Interviewer: Which surface does this binder cover on its target, Aste57867_15408 from Aphanomyces?

Designer: A patch of helices and loops, with aromatic side chains in the middle and acidic ones around it. The structures and outcomes here are all computed, and none has been checked by experiment.

Interviewer: The target is: MIAHRIVRSTRLHLAGVQARATPGPSPVFEALWTRMSPHVMGKPCFGVCSDFKDGSFTYLVAIEVEEGSVLPEADWVTMAIPEHDFAVFDHKGDFTTIGETWEAIMQAKDLARDFSIPSIEKYEAGLTCDGGLAIWVATKTVQ

The starting minibinder, with 79 residues, is: MKRGLLLLYTILMGYVWSPDPEAARRLARLVEGGDWSEASFEEARRLVREVLANEPEAEAERVERKVREAFEELREESR

In silico complex, binder last:
Amino acid sequence: MIAHRIVRSTRLHLAGVQARATPGPSPVFEALWTRMSPHVMGKPCFGVCSDFKDGSFTYLVAIEVEEGSVLPEADWVTMAIPEHDFAVFDHKGDFTTIGETWEAIMQAKDLARDFSIPSIEKYEAGLTCDGGLAIWVATKTVQ
Amino acid sequence: MKRGLLLLYTILMGYVWSPDPEAARRLARLVEGGDWSEASFEEARRLVREVLANEPEAEAERVERKVREAFEELREESR
């Protein structure tokens, strides 16, 4: 089992650009990150996977915003990530190897994932080679 | 961050879901190495073709052109 910790998150308000995507090499991811590039240099940013259906998902490239704030561009969308329990996986290495961490998460048999809550790639210092990077996947709450 | 590096990083974000992570890793290490010479570009071009071997030819050609543009810009800025 890949090392992780369980964290109870706070509510997160995100805004950015999104599109439908599938796993694999894709101009969709490149285009989304290109669109957001003026906003994700030198500050925290997020890649968010949601709405998993028929082998596809919605991928949002986003920054944190204040709820109700005026967005920098007219076609940005907002997403609220609810307070929830997350398994947090710190990524070893730069962002270009993040697929290795995702693969390990998908192979973790003991992890009871809650796919109704978005999964989050958190880039602590933005789109940079040496920034901290973690993957947050929602877990089913034990009650 | 230099525009050429930003171009390369946004391209690399397209490969984090690659079914061939070894080729993608080699390309990323080449970018991190900071050698923008013609020889390094030829290696980057070859790696792009490996990463996108199962994708349409037009897509591989598009990515290759963006990598060439980025290398040329970074080489110019290094003079």

In the binder's second helix, Ala28 touches the target's Thr96. Does A28L make it attach better?

Designer: No, it is predicted to attach about as before. Leucine also reaches the target's Asp94 and Cys129, but binder Leu12 loses Thr96, so the changes may cancel. The start remains the working design.

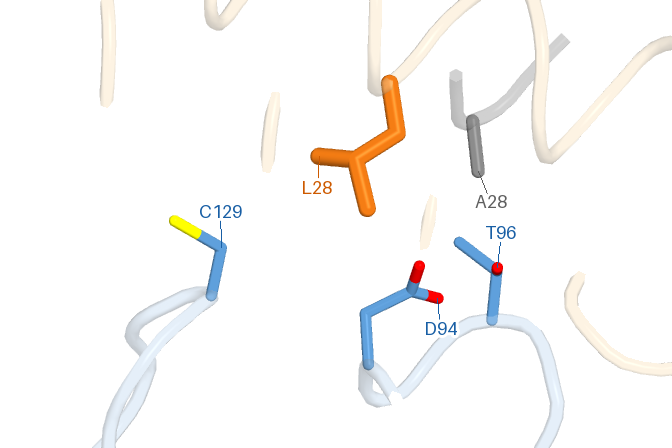
A28L beside Asp94, Thr96 and Cys129, with the old side chain gray, the new one orange and target residues blue. In every panel, a dashed line is a polar contact in that particular model; a bond that most other predictions lack is treated as absent in the text.

Interviewer: Binder Leu12 rests on the target's Phe95 and Thr96, Met13 on Trp33, Phe95, Tyr123 and Leu127, and Trp17 on Pro23, Gly24, Phe29 and Trp102. Do L12I, M13L and W17A improve things?

Designer: It appears not; predicted binding worsens, with no reliable placement. Alanine removes a large ring, a plausible cost, though the three replacements cannot be separated.

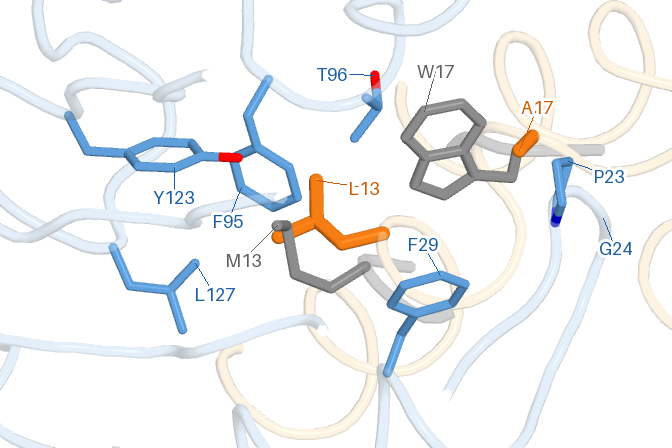
M13L and W17A overlaid on the earlier pose, near Phe29, Phe95 and Tyr123.

Interviewer: Ser18, in a binder loop, grazes the target's Pro25. Is S18Y better, worse or the same?

Designer: Better, by prediction, and it becomes the working design. Tyrosine lies against Pro25, probably because aromatic rings pair well with proline.

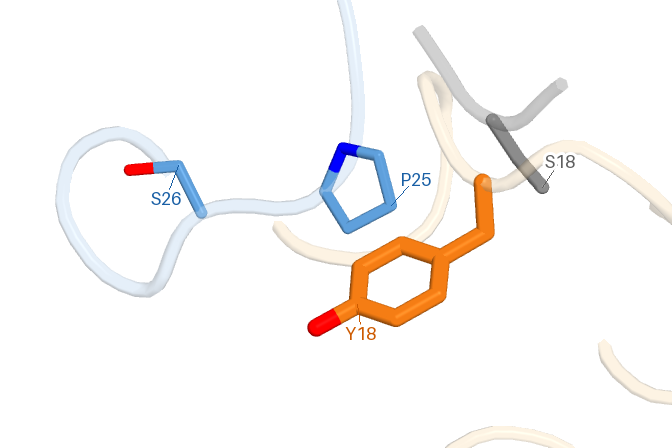
S18Y beside Pro25 and Ser26.

Interviewer: Binder Tyr9 meets the target's Phe95, Leu127, Thr128 and Cys129, while Tyr18 covers Pro25 and Glu55 brushes it. Are Y9F, Y18L and E55Y likely to strengthen binding?

Designer: No, they probably weaken it greatly. No convincing complex emerges, and losing the hydroxyl at 9 or the ring at 18 are only possible causes.

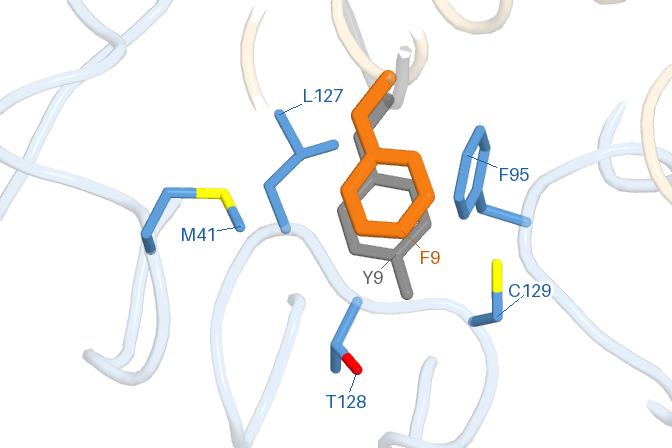
Y9F near Phe95, Leu127, Thr128 and Cys129.

Interviewer: In the binder's fourth helix, Glu59 sits near the target's like-charged Glu30, while Arg62 forms a salt bridge with it. Do E59Q and R62S impair binding?

Designer: Yes, severely in the prediction, which leaves the pose uncertain. Any relief from repulsion seems outweighed by losing the bridge.

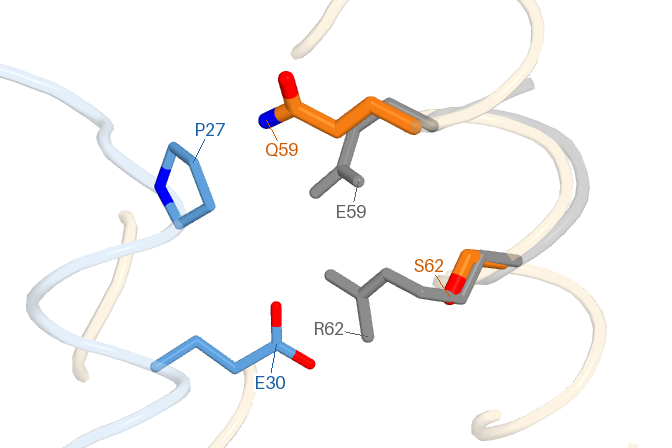
E59Q and R62S near Pro27 and Glu30.

Interviewer: Binder Ile11 skims the target's Glu30, Ala24 skims Thr96, and Pro21 has no steady partner. Does it attach better with I11V, P21R and A24K?

Designer: Yes, it is predicted to, and all three join the working design. Val11 and Lys24 remain marginal contacts, while Arg21 bridges to the target's Glu100 and binder Trp17 gains Gly99. The charge pair may explain it, but is never tried alone.

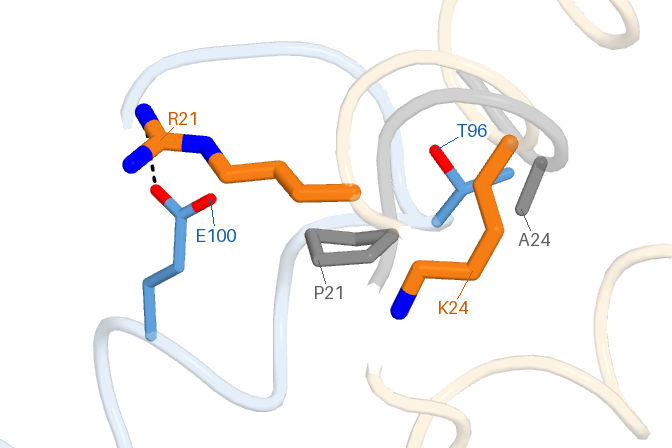
P21R and A24K near Thr96 and Glu100.

Interviewer: Binder Tyr18 lies on the target's Pro25. Is Y18W an improvement?

Designer: It appears not; modelled binding worsens sharply. Tryptophan touches Gly24 as well as Pro25, but binder Trp17 trades Gly24 and Gly99 for the target's Cys49 and Phe57, and Arg21 packs less against Glu100. The bulkier ring seems to displace the loop.

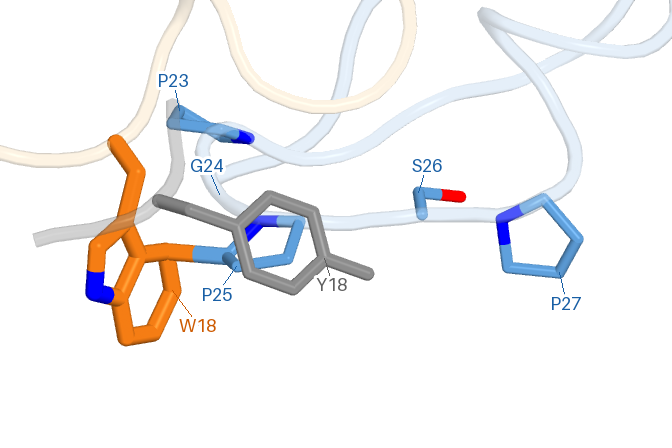
Y18W beside Gly24, Pro25 and Ser26.

Interviewer: Binder Tyr9 and Met13 both contact the target's Phe95 and Leu127. How does the variant with Y9L and M13L compare?

Designer: Far worse, computationally, with no dependable pose. Branched leucine may copy neither tyrosine's flat face nor methionine's flexible reach.

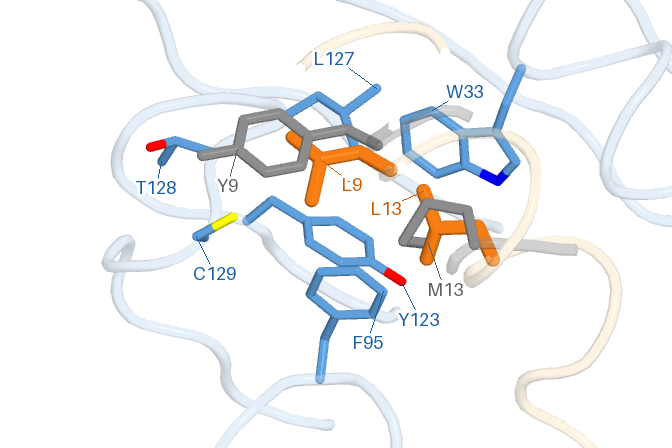
Y9L and M13L near Trp33, Phe95, Tyr123 and Leu127.

Interviewer: Binder Lys24 grazes the target's Thr96, and Lys66 bridges to Glu30 and hydrogen-bonds to Thr34. Should K24E and K66R strengthen binding?

Designer: No, they probably weaken it greatly, and the placement becomes unclear. Glutamate near the target's acidic rim could be repelled, though arginine may share the blame.

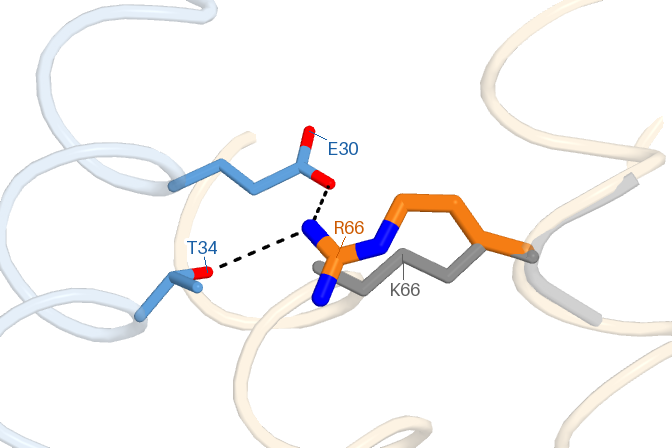
K66R beside Glu30 and Thr34.

Interviewer: The binder's Pro19 only brushes the target's Pro25. Does P19V impair binding?

Designer: Yes, badly in the prediction, with no settled pose. So faint a contact cannot explain that; perhaps proline's rigidity shapes the loop carrying Trp17 and Tyr18.

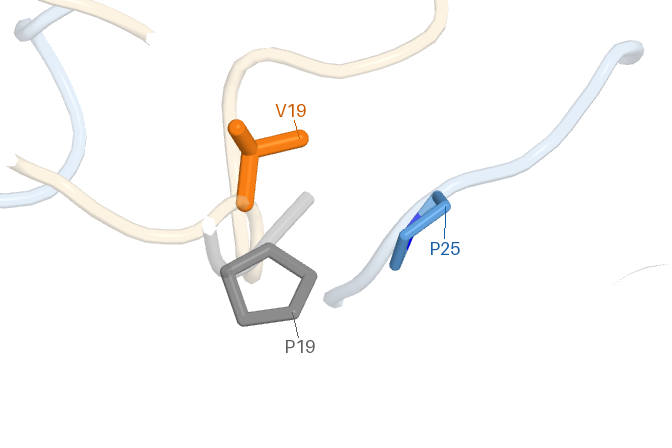
P19V beside Pro25.

Interviewer: Binder Leu12 touches the target's Phe95 and Thr96, Arg25 touches Thr97, and Arg62 pairs with Glu30. Do L12Y, R25K and R62N help it attach?

Designer: No, it is expected to attach far less well, and no trustworthy arrangement appears. Tyrosine may crowd Phe95, and asparagine cannot supply a salt bridge.

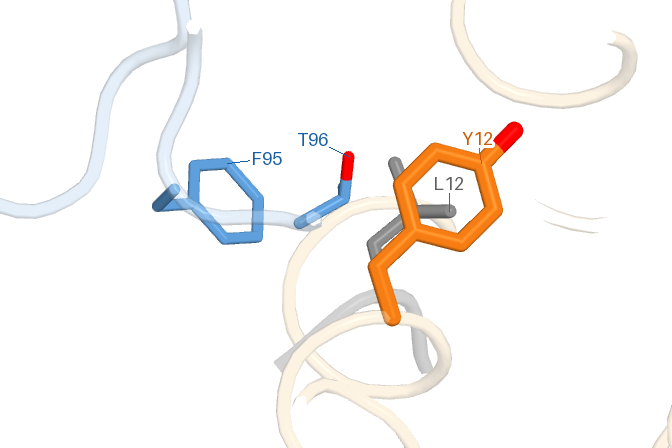
L12Y beside Phe95 and Thr96.

Interviewer: Binder Leu6 sits against the target's Ser37 and Met41, and Ala28 now skims Asp94 and Thr96. Is the binder improved by L6M with A28L?

Designer: It appears so in the prediction, and both enter the working design. Met6 keeps the same partners, Leu28 rests on Asp94, and binder Tyr18 gains Ser26. A28L alone was neutral, which hints at methionine, but that was in a different background.

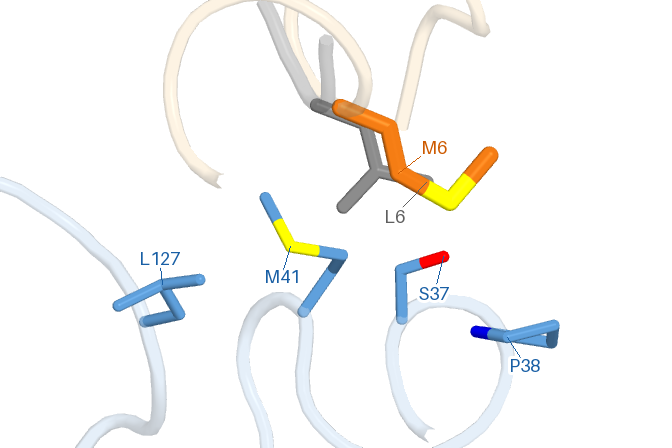
L6M near Ser37, Pro38, Met41 and Leu127.

Interviewer: Binder Tyr18 covers the target's Pro25 and Ser26, hydrogen-bonding to the latter's backbone. Arg62 and Lys66 bridge to Glu30, with Lys66 also bonding to Thr34. Are Y18E, R62Y and K66Y better, worse or the same?

Designer: Far worse, as modelled, with no credible pose. Removing the ring on Pro25 and both positive partners of Glu30 probably costs too much.

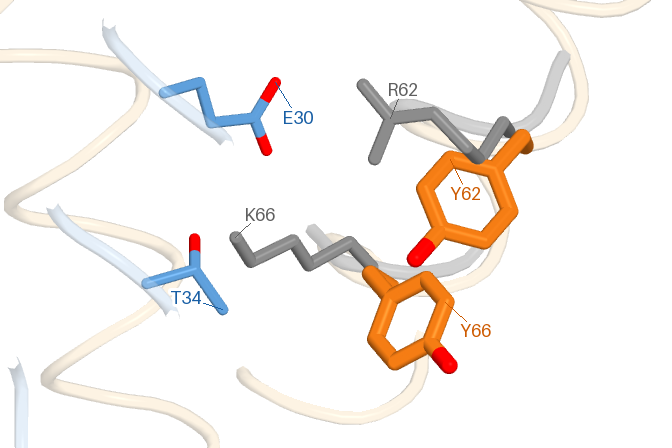
R62Y and K66Y overlaid on the earlier pose, beside Glu30 and Thr34.

Interviewer: Binder Thr10 contacts the target's Trp33 and Thr34, and Leu28 contacts Asp94. Are T10S and L28W likely to strengthen binding?

Designer: No, they probably weaken it. Serine keeps both partners and tryptophan adds Phe95, Thr96 and Cys129, yet binder Tyr18 packs less on Ser26. The contacts offer no clear explanation, though serine lacks a methyl group that may matter.

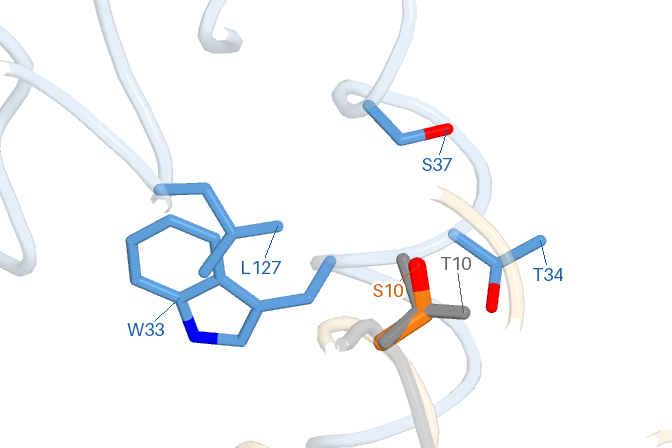
T10S near Trp33, Thr34 and Ser37.

Interviewer: Binder Glu32 lies against the target's Cys129. Does E32K impair binding?

Designer: No, it improves predicted binding and joins the working design. Lysine forms a salt bridge with the target's Asp130, so reversing the charge seems to suit this acidic edge.

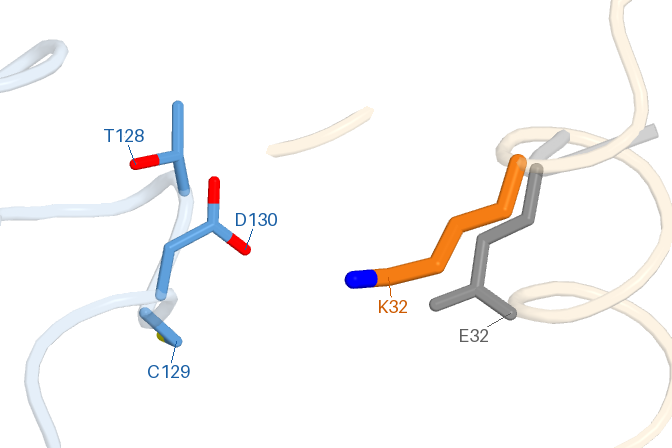
E32K beside Thr128, Cys129 and Asp130.

Interviewer: Binder Leu7 has no steady contact, and Lys66 holds the target's Glu30 and Thr34. Does it attach better after L7R and K66R?

Designer: No, much less well, by prediction. Arg7 finds no partner and Arg66 keeps both, but binder Tyr18 loses its hydrogen bond to Ser26 and Leu28 loses Phe95. A subtle shift in seating may be responsible.

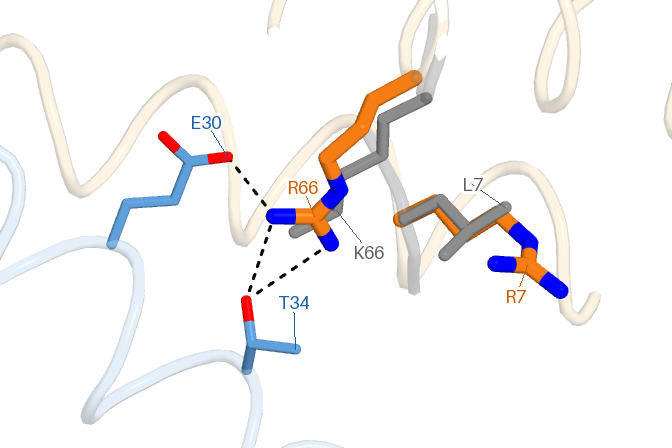
L7R and K66R, with Glu30 and Thr34 drawn.

Interviewer: Ser40, in the binder's third helix, has no regular target contact. Does S40A improve it when paired with K66R at that same Glu30 and Thr34 site?

Designer: It appears not; computed binding worsens. The contacts are unchanged and don't explain why. Every variant with K66R fares worse, which casts suspicion on arginine, though it never appears alone.

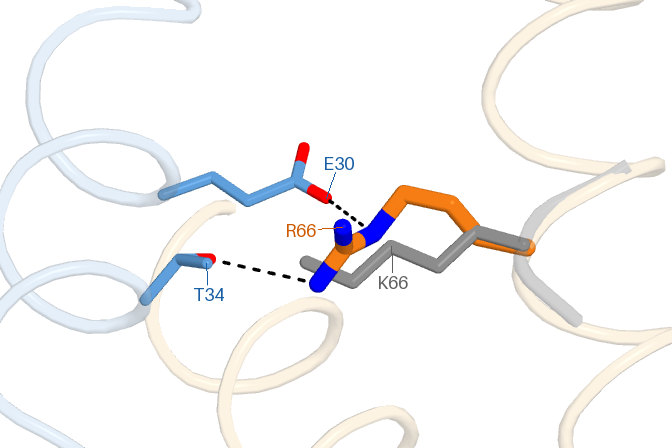
K66R next to Glu30 and Thr34.

Interviewer: Binder Arg25 now skims the target's Asp94, Thr96, Thr97 and Glu100, and Arg62 bridges to Glu30. How do R25K and R62M compare with the working design?

Designer: Far worse in the prediction. Lys25 gains a bridge to Asp94, but Met62 hardly reaches Glu30. Every variant without Arg62 falls steeply, suggesting that its bridge matters, although other replacements always accompany its loss.

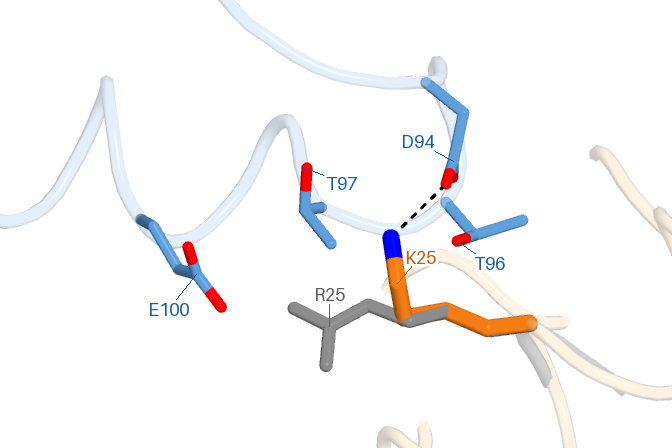
R25K near Asp94, Thr96, Thr97 and Glu100.

Interviewer: Which design is best overall?

Designer: The one carrying L6M, I11V, S18Y, P21R, A24K, A28L and E32K. It is predicted to bind far better than the start, with a confidently modelled interface.

Its sequence is: MKRGLMLLYTVLMGYVWYPDREAKRRLLRLVKGGDWSEASFEEARRLVREVLANEPEAEAERVERKVREAFEELREESR

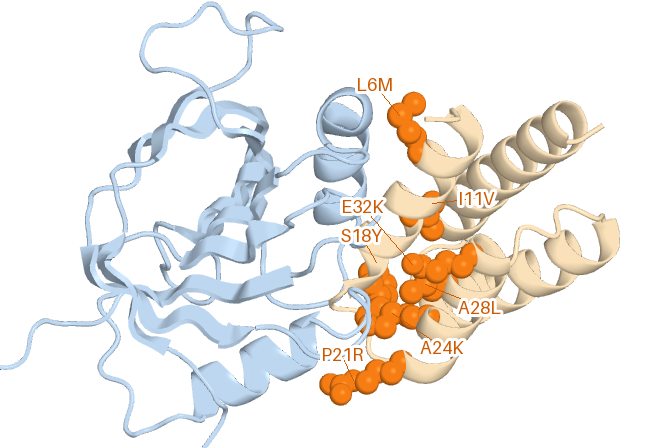
The final complex, with the target pale blue, the binder pale orange and side chains that differ from the start as orange spheres.

Interviewer: What does this target want from a binder?

Designer: The predictions favor a largely hydrophobic first helix: Met6 against the target's Met41, Thr10 against Trp33, and Tyr9, Leu12 and Met13 around Phe95. In the binder's loop, they favor Trp17 against the target's Phe29 and Trp102, tyrosine at 18 on Pro25, and proline at 19. Around that core they favor positive charges, with binder Arg21 facing Glu100, Lys32 facing Asp130, and Arg62 and Lys66 facing Glu30.

They argue against tryptophan at 18 and valine at 19. Less certainly, since those replacements come in groups, they disfavor trimming the core side chains, removing the charge at 62 or putting arginine at 66.